The target is a bacterial protein containing an integrase catalytic domain, and the sequence used here may be just one domain of it. The binding site is mostly helical, with aromatic and aliphatic side chains set among many charged ones.

Target sequence: MRFEFLKEHRGEIGPIKKACGLMKVSKSGFYEHLRRKKSNAQIEREALEGFVVEAFERHKGRYGYRRINRELRKSGIVVSEKRVLRIMRKLGLAGKGAARKHRIQKKVEPGDPRLNLVERAFTVGERNRLWVGDITYIPTREGWLYLAAVIDAFSRKVVGWSMSERITEKVAIDAIEQAVGREGPPDDGSLVFHDDQGAQYTSRSFQRCLDSHGIVQSASRPGTPLDNAVAESFFKTLKRELVKERSYGTRDEAKQDIFKYIELYYNRVRMHSTLDYMSPVEYERQYA

Starting binder, a 64-residue miniprotein: DRDDDDDDRDDRSRRDSVLEWLEFFLEALDSGDFFGGDNDEPLADALEDFLRYIEYFLRRRRRR

Predicted complex (target, then binder):
Amino acid sequence: MRFEFLKEHRGEIGPIKKACGLMKVSKSGFYEHLRRKKSNAQIEREALEGFVVEAFERHKGRYGYRRINRELRKSGIVVSEKRVLRIMRKLGLAGKGAARKHRIQKKVEPGDPRLNLVERAFTVGERNRLWVGDITYIPTREGWLYLAAVIDAFSRKVVGWSMSERITEKVAIDAIEQAVGREGPPDDGSLVFHDDQGAQYTSRSFQRCLDSHGIVQSASRPGTPLDNAVAESFFKTLKRELVKERSYGTRDEAKQDIFKYIELYYNRVRMHSTLDYMSPVEYERQYA
Amino acid sequence: DRDDDDDDRDDRSRRDSVLEWLEFFLEALDSGDFFGGDNDEPLADALEDFLRYIEYFLRRRRRR
Repeated sequence: MRFEFLKEHRGEIGPIKKACGLMKVSKSGFYEHLRRKKSNAQIEREALEGFVVEAFERHKGRYGYRRINRELRKSGIVVSEKRVLRIMRKLGLAGKGAARKHRIQKKVEPGDPRLNLVERAFTVGERNRLWVGDITYIPTREGWLYLAAVIDAFSRKVVGWSMSERITEKVAIDAIEQAVGREGPPDDGSLVFHDDQGAQYTSRSFQRCLDSHGIVQSASRPGTPLDNAVAESFFKTLKRELVKERSYGTRDEAKQDIFKYIELYYNRVRMHSTLDYMSPVEYERQYA
Repeated sequence: DRDDDDDDRDDRSRRDSVLEWLEFFLEALDSGDFFGGDNDEPLADALEDFLRYIEYFLRRRRRR
């Protein structure tokens, strides 16, 4: 009976009206669909399944059920995570970005001066206190494309990045110069840059670059896996969500995709569970 | 004079990077691929952020 459905699902009927707007159907068209003798529960389920599929496709299959649920909540569709998971399993949808399992944090030796430097910067809880840098390479038919990234540990935002066909300190320097110009960080020694002691980061040119901006250099060593996890997480996500899906004919092709991914998706759209399902830019705006 | 040559190479490299980024923005605008349907807010925000970098670059050159 239609009145029993209205009584039983009053909170859900509100979301259905809003959902019609999202599916680009008229309210009158929705009511005509109800007259087709489907149960009200079946109609609501089919509408919700459509929203899950649309959100999954919008993010190019990158999101699992938790991010899909949060995406739906942003659109005013309130359902449980379990219900989204069940729908995704029924429809055979599985996110590419399945959460990487973090290892249990290894205990570090008390009193390590390098650990104290990184811990202070991280625990202050503000942007531009700890930057982490790393370099990766992207295969193309023309050869390797090298990508240096500078990531803010507080917001997980990629604050500077540079690409080159050559692996030299210049690509790392260019990423720092971009980050400084875009972020305008303090030059008083309170900003720490952390790296993995790669040859590019130990060069005198790179160290002079950091010194010229008042940035204190720190380097990873065995027993401090948290320092590297920020950069490793970004590059693993980039490769899983973008690079593995493409075969690049040219470096320019790869550069275009990486630009769009970093600036238009990762920094400004992509939800991070560690940021309460905000994007890096959204997270920075909340704490500005 | 070697410091002068290094500064010129750095300036040319920065100009090439700025031009490359402008091409990235133009292609993104032409393609319409803004992630999130027809919402161009991420592109506009990224462009505003990039303009701050250009301003920094120009100010640094004037102070030299």

All structures here are computer models, and every effect on binding is predicted from them rather than measured.

The binder has two helices joined by a loop. On its first helix, Trp21, Phe24 and Phe25 gather around target Phe259. Its loop reaches target Leu264, and its second helix runs past target Arg268 and Arg182. Each step makes substitutions in the parent sequence, meaning the best binder so far.

Predicted affinity with leucine in place of Phe25 and methionine in place of Arg52: reduced. Leucine still rests against target Phe259, but may be a poorer partner for it than an aromatic ring. On the second helix, position 52 loses its charge and only grazes the target either way. Either substitution could be responsible, and both are discarded.

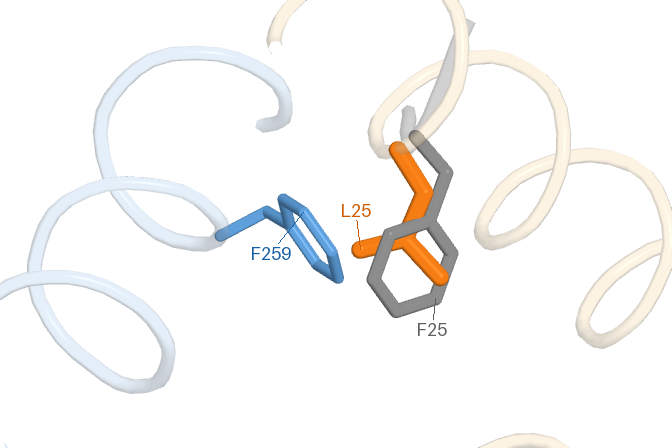
Leucine in place of Phe25 beside target Phe259, with the old side chain gray, the new one orange and the target residue blue. These views use one predicted model apiece and draw its polar contacts as dashes; some don't hold up in repeat predictions, and the text doesn't count them.

The short version for leucine in place of Pro42 and tryptophan in place of Tyr53: better binding is predicted. Binder Leu42 keeps proline's contacts with target Arg268 and Val269 but leaves Leu264. Binder Trp53 lies over target Gln178, Gly181 and Arg182, as tyrosine did. A broader ring may cover that patch better, though leucine could also be the reason. Both substitutions enter the parent sequence.

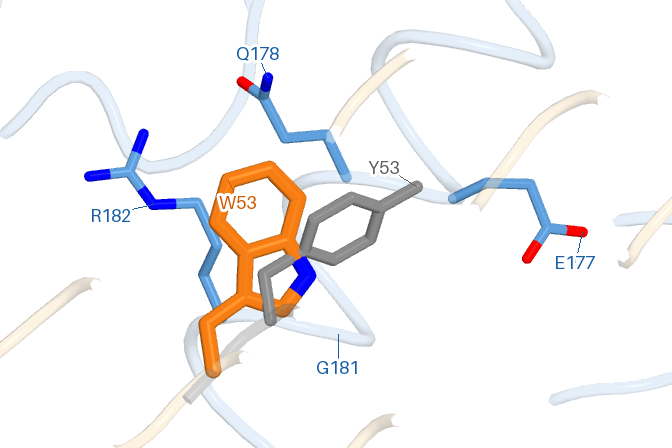
Tryptophan in place of Tyr53, with target Glu177, Gln178, Gly181 and Arg182.

The variant with asparagine in place of Ser17 and tyrosine in place of Phe34 is expected to lose affinity. The asparagine gives the first helix a new hydrogen bond to target Asp174, while the loop's ring at 34 moves from target Arg58 to Leu264. These contacts do not clearly explain the loss, and the parent sequence stands.

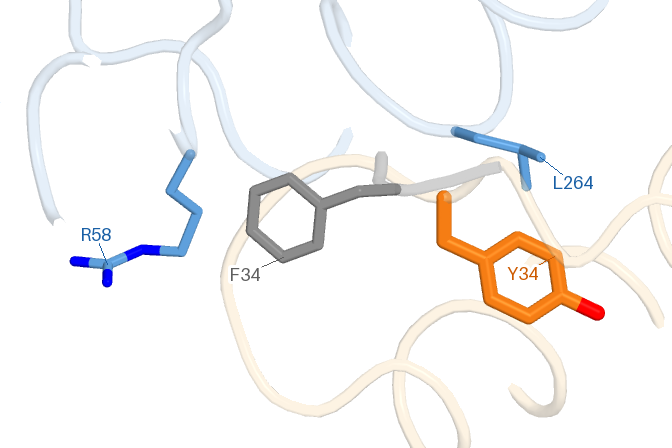
Tyrosine in place of Phe34, with target Arg58 and Leu264.

Tyrosine in place of Phe25, arginine in place of Glu27, glutamate in place of Asp45 and serine in place of Asp49 are together predicted to be affinity-enhancing. Binder Arg27 stays against target Gln256 and adds a salt bridge to target Asp252, which glutamate could not make. Binder Ser49 trades a salt bridge with target Arg268 for a hydrogen bond to target Arg182, which now also engages binder Trp21 and Arg52. The tyrosine still meets target Phe259, and the glutamate preserves the bridges to target Arg268 and Arg285. Better charge matching and a closer fit around target Arg182 are both plausible causes. All four substitutions are carried forward.

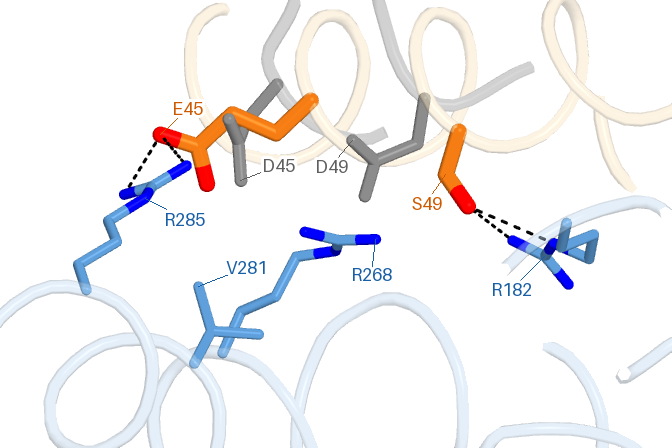
Glutamate in place of Asp45 and serine in place of Asp49, with target Arg182, Arg268 and Arg285.

Computed affinity with asparagine in place of Glu20 and tyrosine in place of Phe24: about unchanged. Position 20 loses its salt bridge to target Lys255. The tyrosine still leans on target Lys255 and Phe259, keeps a backbone hydrogen bond with target Gln256, and reaches target Trp161. Either the bridge matters little or the new ring compensates. Neither substitution is kept.

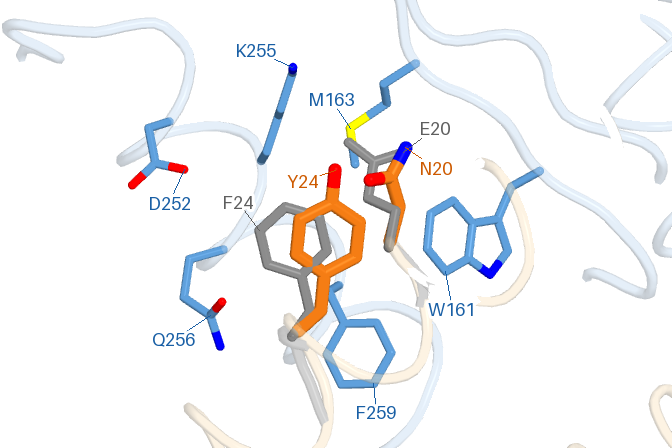
Tyrosine in place of Phe24 and asparagine in place of Glu20, with target Trp161, Lys255, Gln256 and Phe259.

For glutamate in place of Arg2 and valine in place of Ala28, the forecast is worse binding. Position 2 has no lasting target contact in either form. Valine extends alanine's contact with target Lys260 to Phe259 and Leu264, but binder Phe35 leaves target Lys260 and Leu264, and binder Phe34 leaves target Arg58. The extra bulk may crowd the loop out of position. The parent sequence stays.

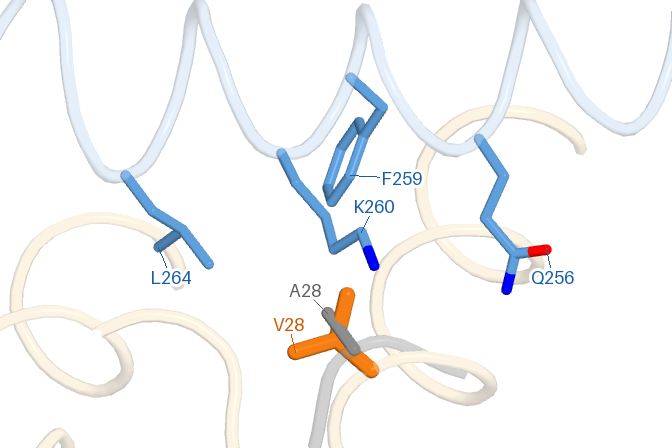
Valine in place of Ala28, with target Phe259, Lys260 and Leu264.

A binder with proline in place of Gly36 and serine in place of Ala46 is predicted to lose affinity. Both original residues only skim the target, whereas proline sits against target Arg58 and serine hydrogen-bonds to target Glu263. The added contacts do not account for the result. Perhaps the loop needs glycine's flexibility, or the hydroxyl is costly to bury. The pair is dropped.

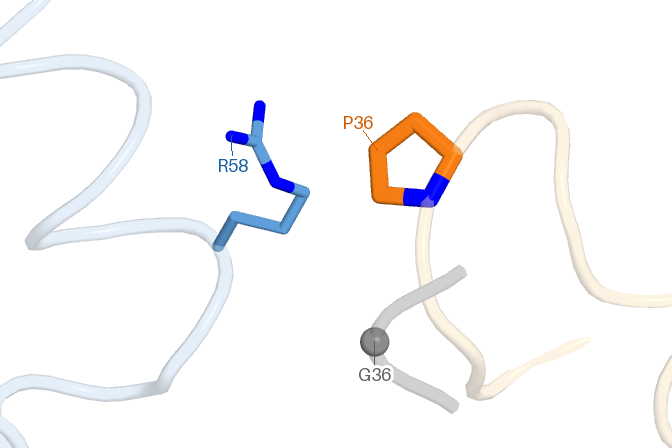
Proline in place of Gly36 near target Arg58, with the old binder overlaid on the new pose.

Aspartate in place of Arg14, isoleucine in place of Phe24, histidine in place of Ala28 and glutamate in place of Arg52 are computed to be strongly affinity-reducing. The variant cannot be placed reliably on the target, so its contacts are unknown. In the parent sequence, these positions respectively bridge to target Glu177, cover target Phe259, touch target Lys260 and bond to the backbone of target Arg182. Reversed charges and altered shapes may disturb several of these at once, and none is retained.

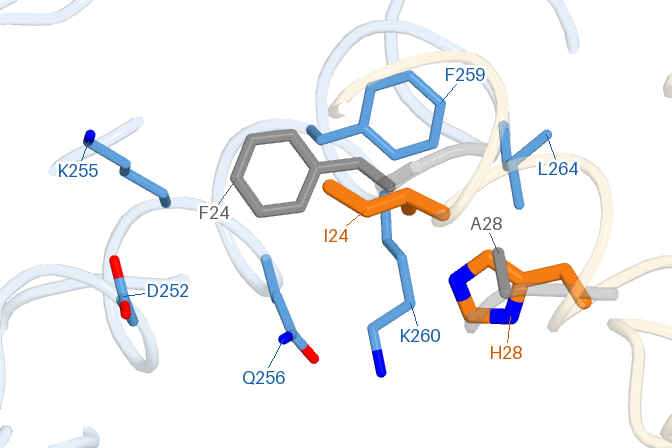
Isoleucine in place of Phe24 and histidine in place of Ala28, with target Lys255, Gln256, Phe259 and Lys260.

Modelled affinity with glutamate in place of Arg14 and glutamine in place of Trp21: reduced. Position 14 gives up its salt bridge to target Glu177 and now carries the same charge. Glutamine still touches target Trp161 and Phe259 and hydrogen-bonds to target Arg182, but lacks tryptophan's broad ring and its bond to target Glu263. Both losses could contribute, and the parent sequence is unchanged.

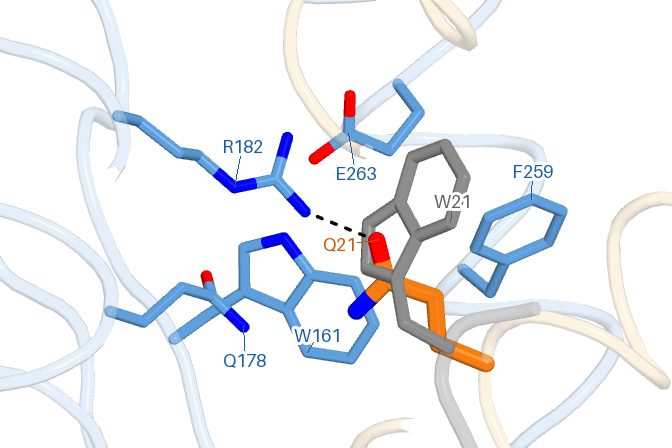
Glutamine in place of Trp21, with target Trp161, Arg182, Phe259 and Glu263.

The short version for glutamine in place of Trp21, valine in place of Ala28, proline in place of Gly36 and serine in place of Ala46: much worse predicted binding. This time glutamine leaves target Trp161 and Phe259 and hydrogen-bonds to target Gln178. Valine, proline and serine again reach target Phe259, Arg58 and Glu263, respectively. Each substitution has already appeared in a losing variant, so their costs may be accumulating. All are set aside.

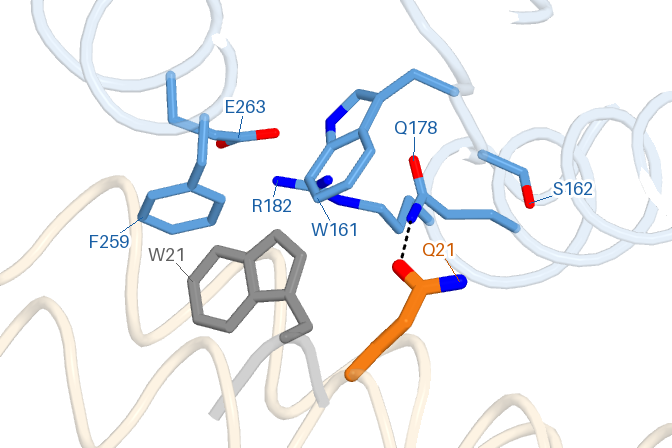
Glutamine in place of Trp21, with target Trp161, Gln178, Arg182 and Phe259.

The variant with histidine in place of Phe35 and alanine in place of Arg52 is expected to lose affinity. Phenylalanine lay against target Lys260 and Leu264, while histidine moves to target His59, Tyr265 and Val269 and bonds to the backbone of target Arg58. Alanine loses arginine's hydrogen bond to the backbone of target Arg182. The loop's new contacts may be a poor trade for its hydrophobic ones, and the parent sequence holds.

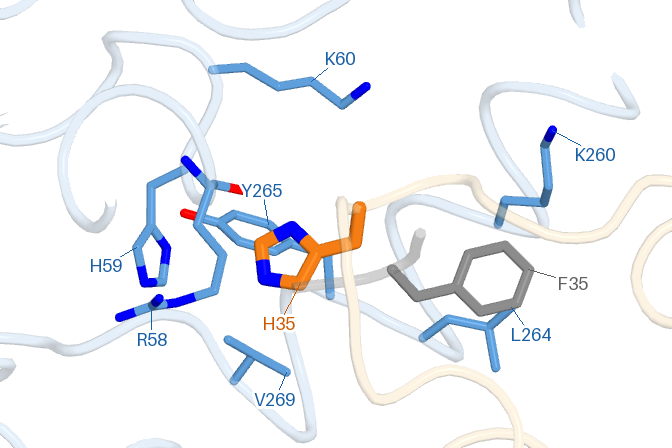
Histidine in place of Phe35, with target Arg58, His59, Lys260, Leu264 and Tyr265.

Serine in place of Asp33 with glutamate in place of Phe35 is predicted to be affinity-reducing. Serine removes the loop's salt bridge to target Lys260. Glutamate finds a bridge to target Arg62, but abandons target Lys260 and Leu264 for Lys60 and Tyr265. A new charge pair apparently cannot replace the loop's original hold, so neither substitution is kept.

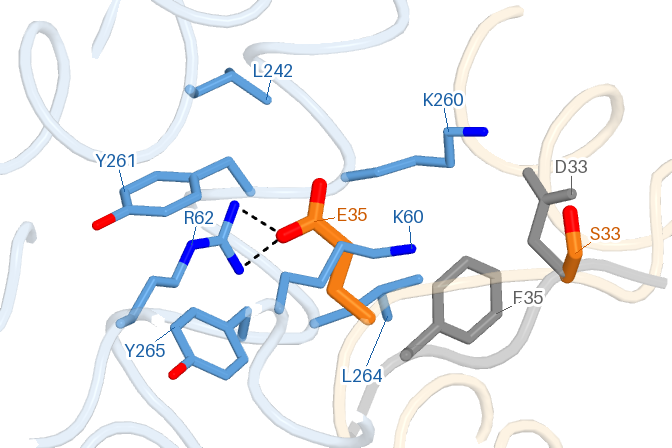
Glutamate in place of Phe35 and serine in place of Asp33, with target Lys60, Arg62, Lys260 and Leu264.

Predicted affinity with arginine in place of Tyr25 and glutamine in place of Phe50: sharply reduced. No dependable bound arrangement emerges. Binder Tyr25 had rested on target Phe259, where a charged side chain may fit poorly. Binder Phe50 only brushed target Arg182, but might help hold the binder's helices together. The parent sequence remains.

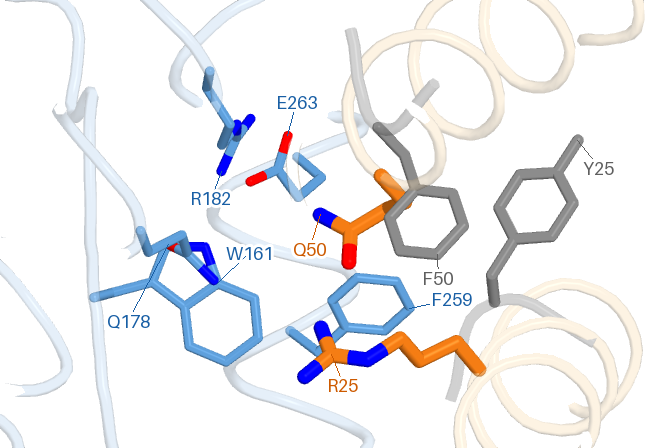
Arginine in place of Tyr25 and glutamine in place of Phe50, with target Trp161, Arg182 and Phe259.

For glutamine in place of Trp21, asparagine in place of Arg27, aspartate in place of Leu42 and alanine in place of Tyr56, the prediction is far worse binding. The binder shifts, and positions 21 and 27 lose steady contact with the target. Position 42 lets go of target Val269, position 56 leaves target Val180, and the salt bridges to target Glu177 and Lys255 disappear. Removing so much nonpolar surface probably loosens both helices, and the variant is rejected.

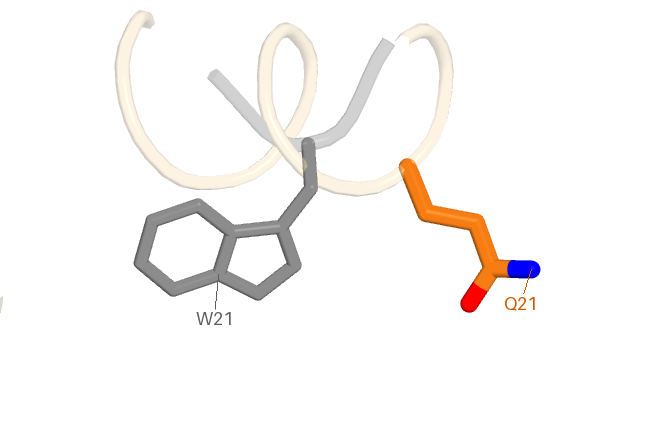
Glutamine in place of Trp21, with the old binder overlaid on the new pose and no target residue near enough to draw.

With leucine in place of Glu20 and lysine in place of Arg52, the binder is expected to keep roughly the affinity of the parent sequence. It loses both the salt bridge to target Lys255 and the hydrogen bond to the backbone of target Arg182. Neither looks essential, although lysine's preserved charge may help. With no gain, the parent sequence stays.

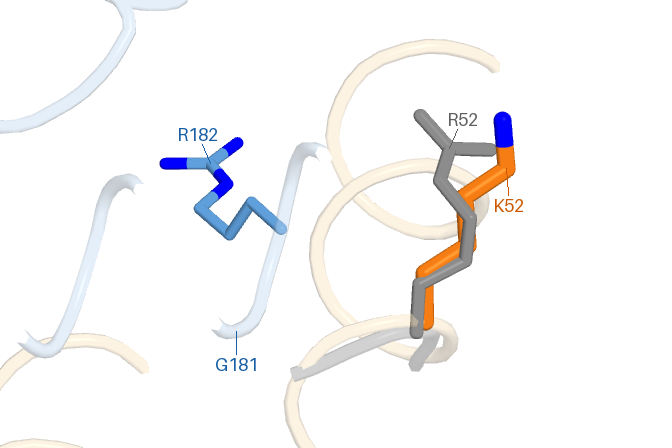
Lysine in place of Arg52, with target Gly181 and Arg182.

Alanine in place of Ser13, tyrosine in place of Arg14, alanine in place of Phe35 and arginine in place of Ser49 are modelled as strongly affinity-reducing. Position 13 had little contact to lose, but tyrosine touches target Glu177 without a salt bridge, and binder Ala35 falls out of contact. Binder Arg49 pairs with target Glu284 while sitting close to the positive target residues Lys157, Arg182 and Arg268. Repulsion there may compound the other losses, and these substitutions are discarded.

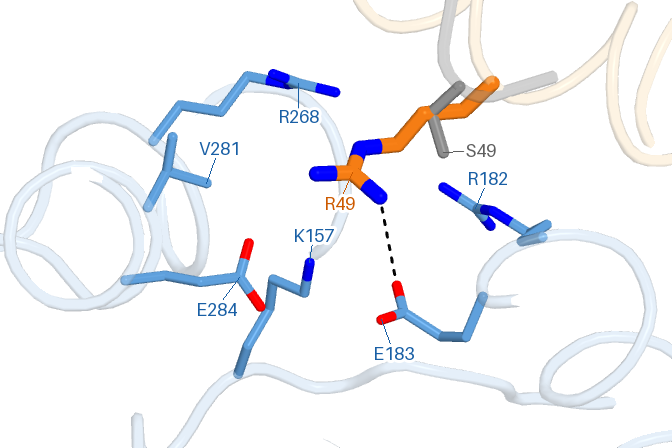
Arginine in place of Ser49, with target Lys157, Arg182, Arg268 and Glu284.

The best design is the one from the fourth step, carrying Tyr25, Arg27, Leu42, Glu45, Ser49 and Trp53. It is predicted to bind far better than the starting binder, and its interface is modelled with confidence.

Final sequence: DRDDDDDDRDDRSRRDSVLEWLEFYLRALDSGDFFGGDNDELLAEALESFLRWIEYFLRRRRRR

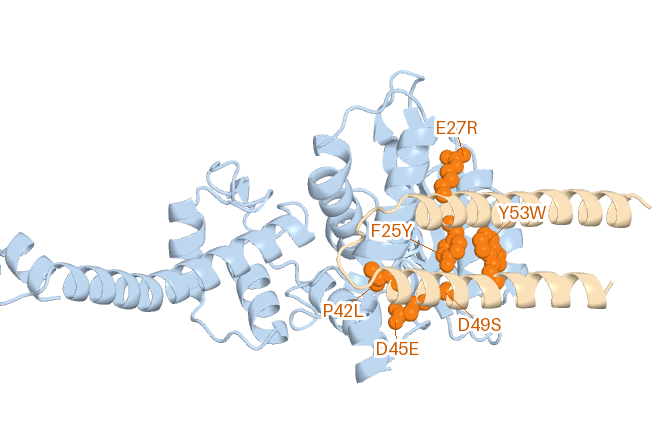
The whole final complex, with the target pale blue, the binder pale orange and side chains that differ from the start as orange spheres.

Because substitutions always come in groups here, the preferences of single positions are inferences. On the binder's first helix, the predictions favor aromatic rings around target Phe259: tryptophan at 21, and phenylalanine or tyrosine at 24 and 25. They also favor a small alanine at 28, and arginines at 14 and 27 facing target Glu177 and Asp252. In the binder's loop, they favor Asp33 and Phe35 near target Lys260, Phe34 against target Arg58, and glycine at 36.

On the second helix, the favored pattern is leucines at 42 and 43 by target Val269 and Leu264, an acid at 45 for target Arg268 and Arg285, serine at 49 beside target Arg182, and large aromatics at 53 and 56 over target Gly181. Binder position 20 appears tolerant, and 52 seems to accept lysine. The predictions argue against swapping the central aromatics for small or polar side chains, enlarging position 28, putting an acid at 14 or placing a positive charge at 49, even when the change brings a new hydrogen bond or salt bridge.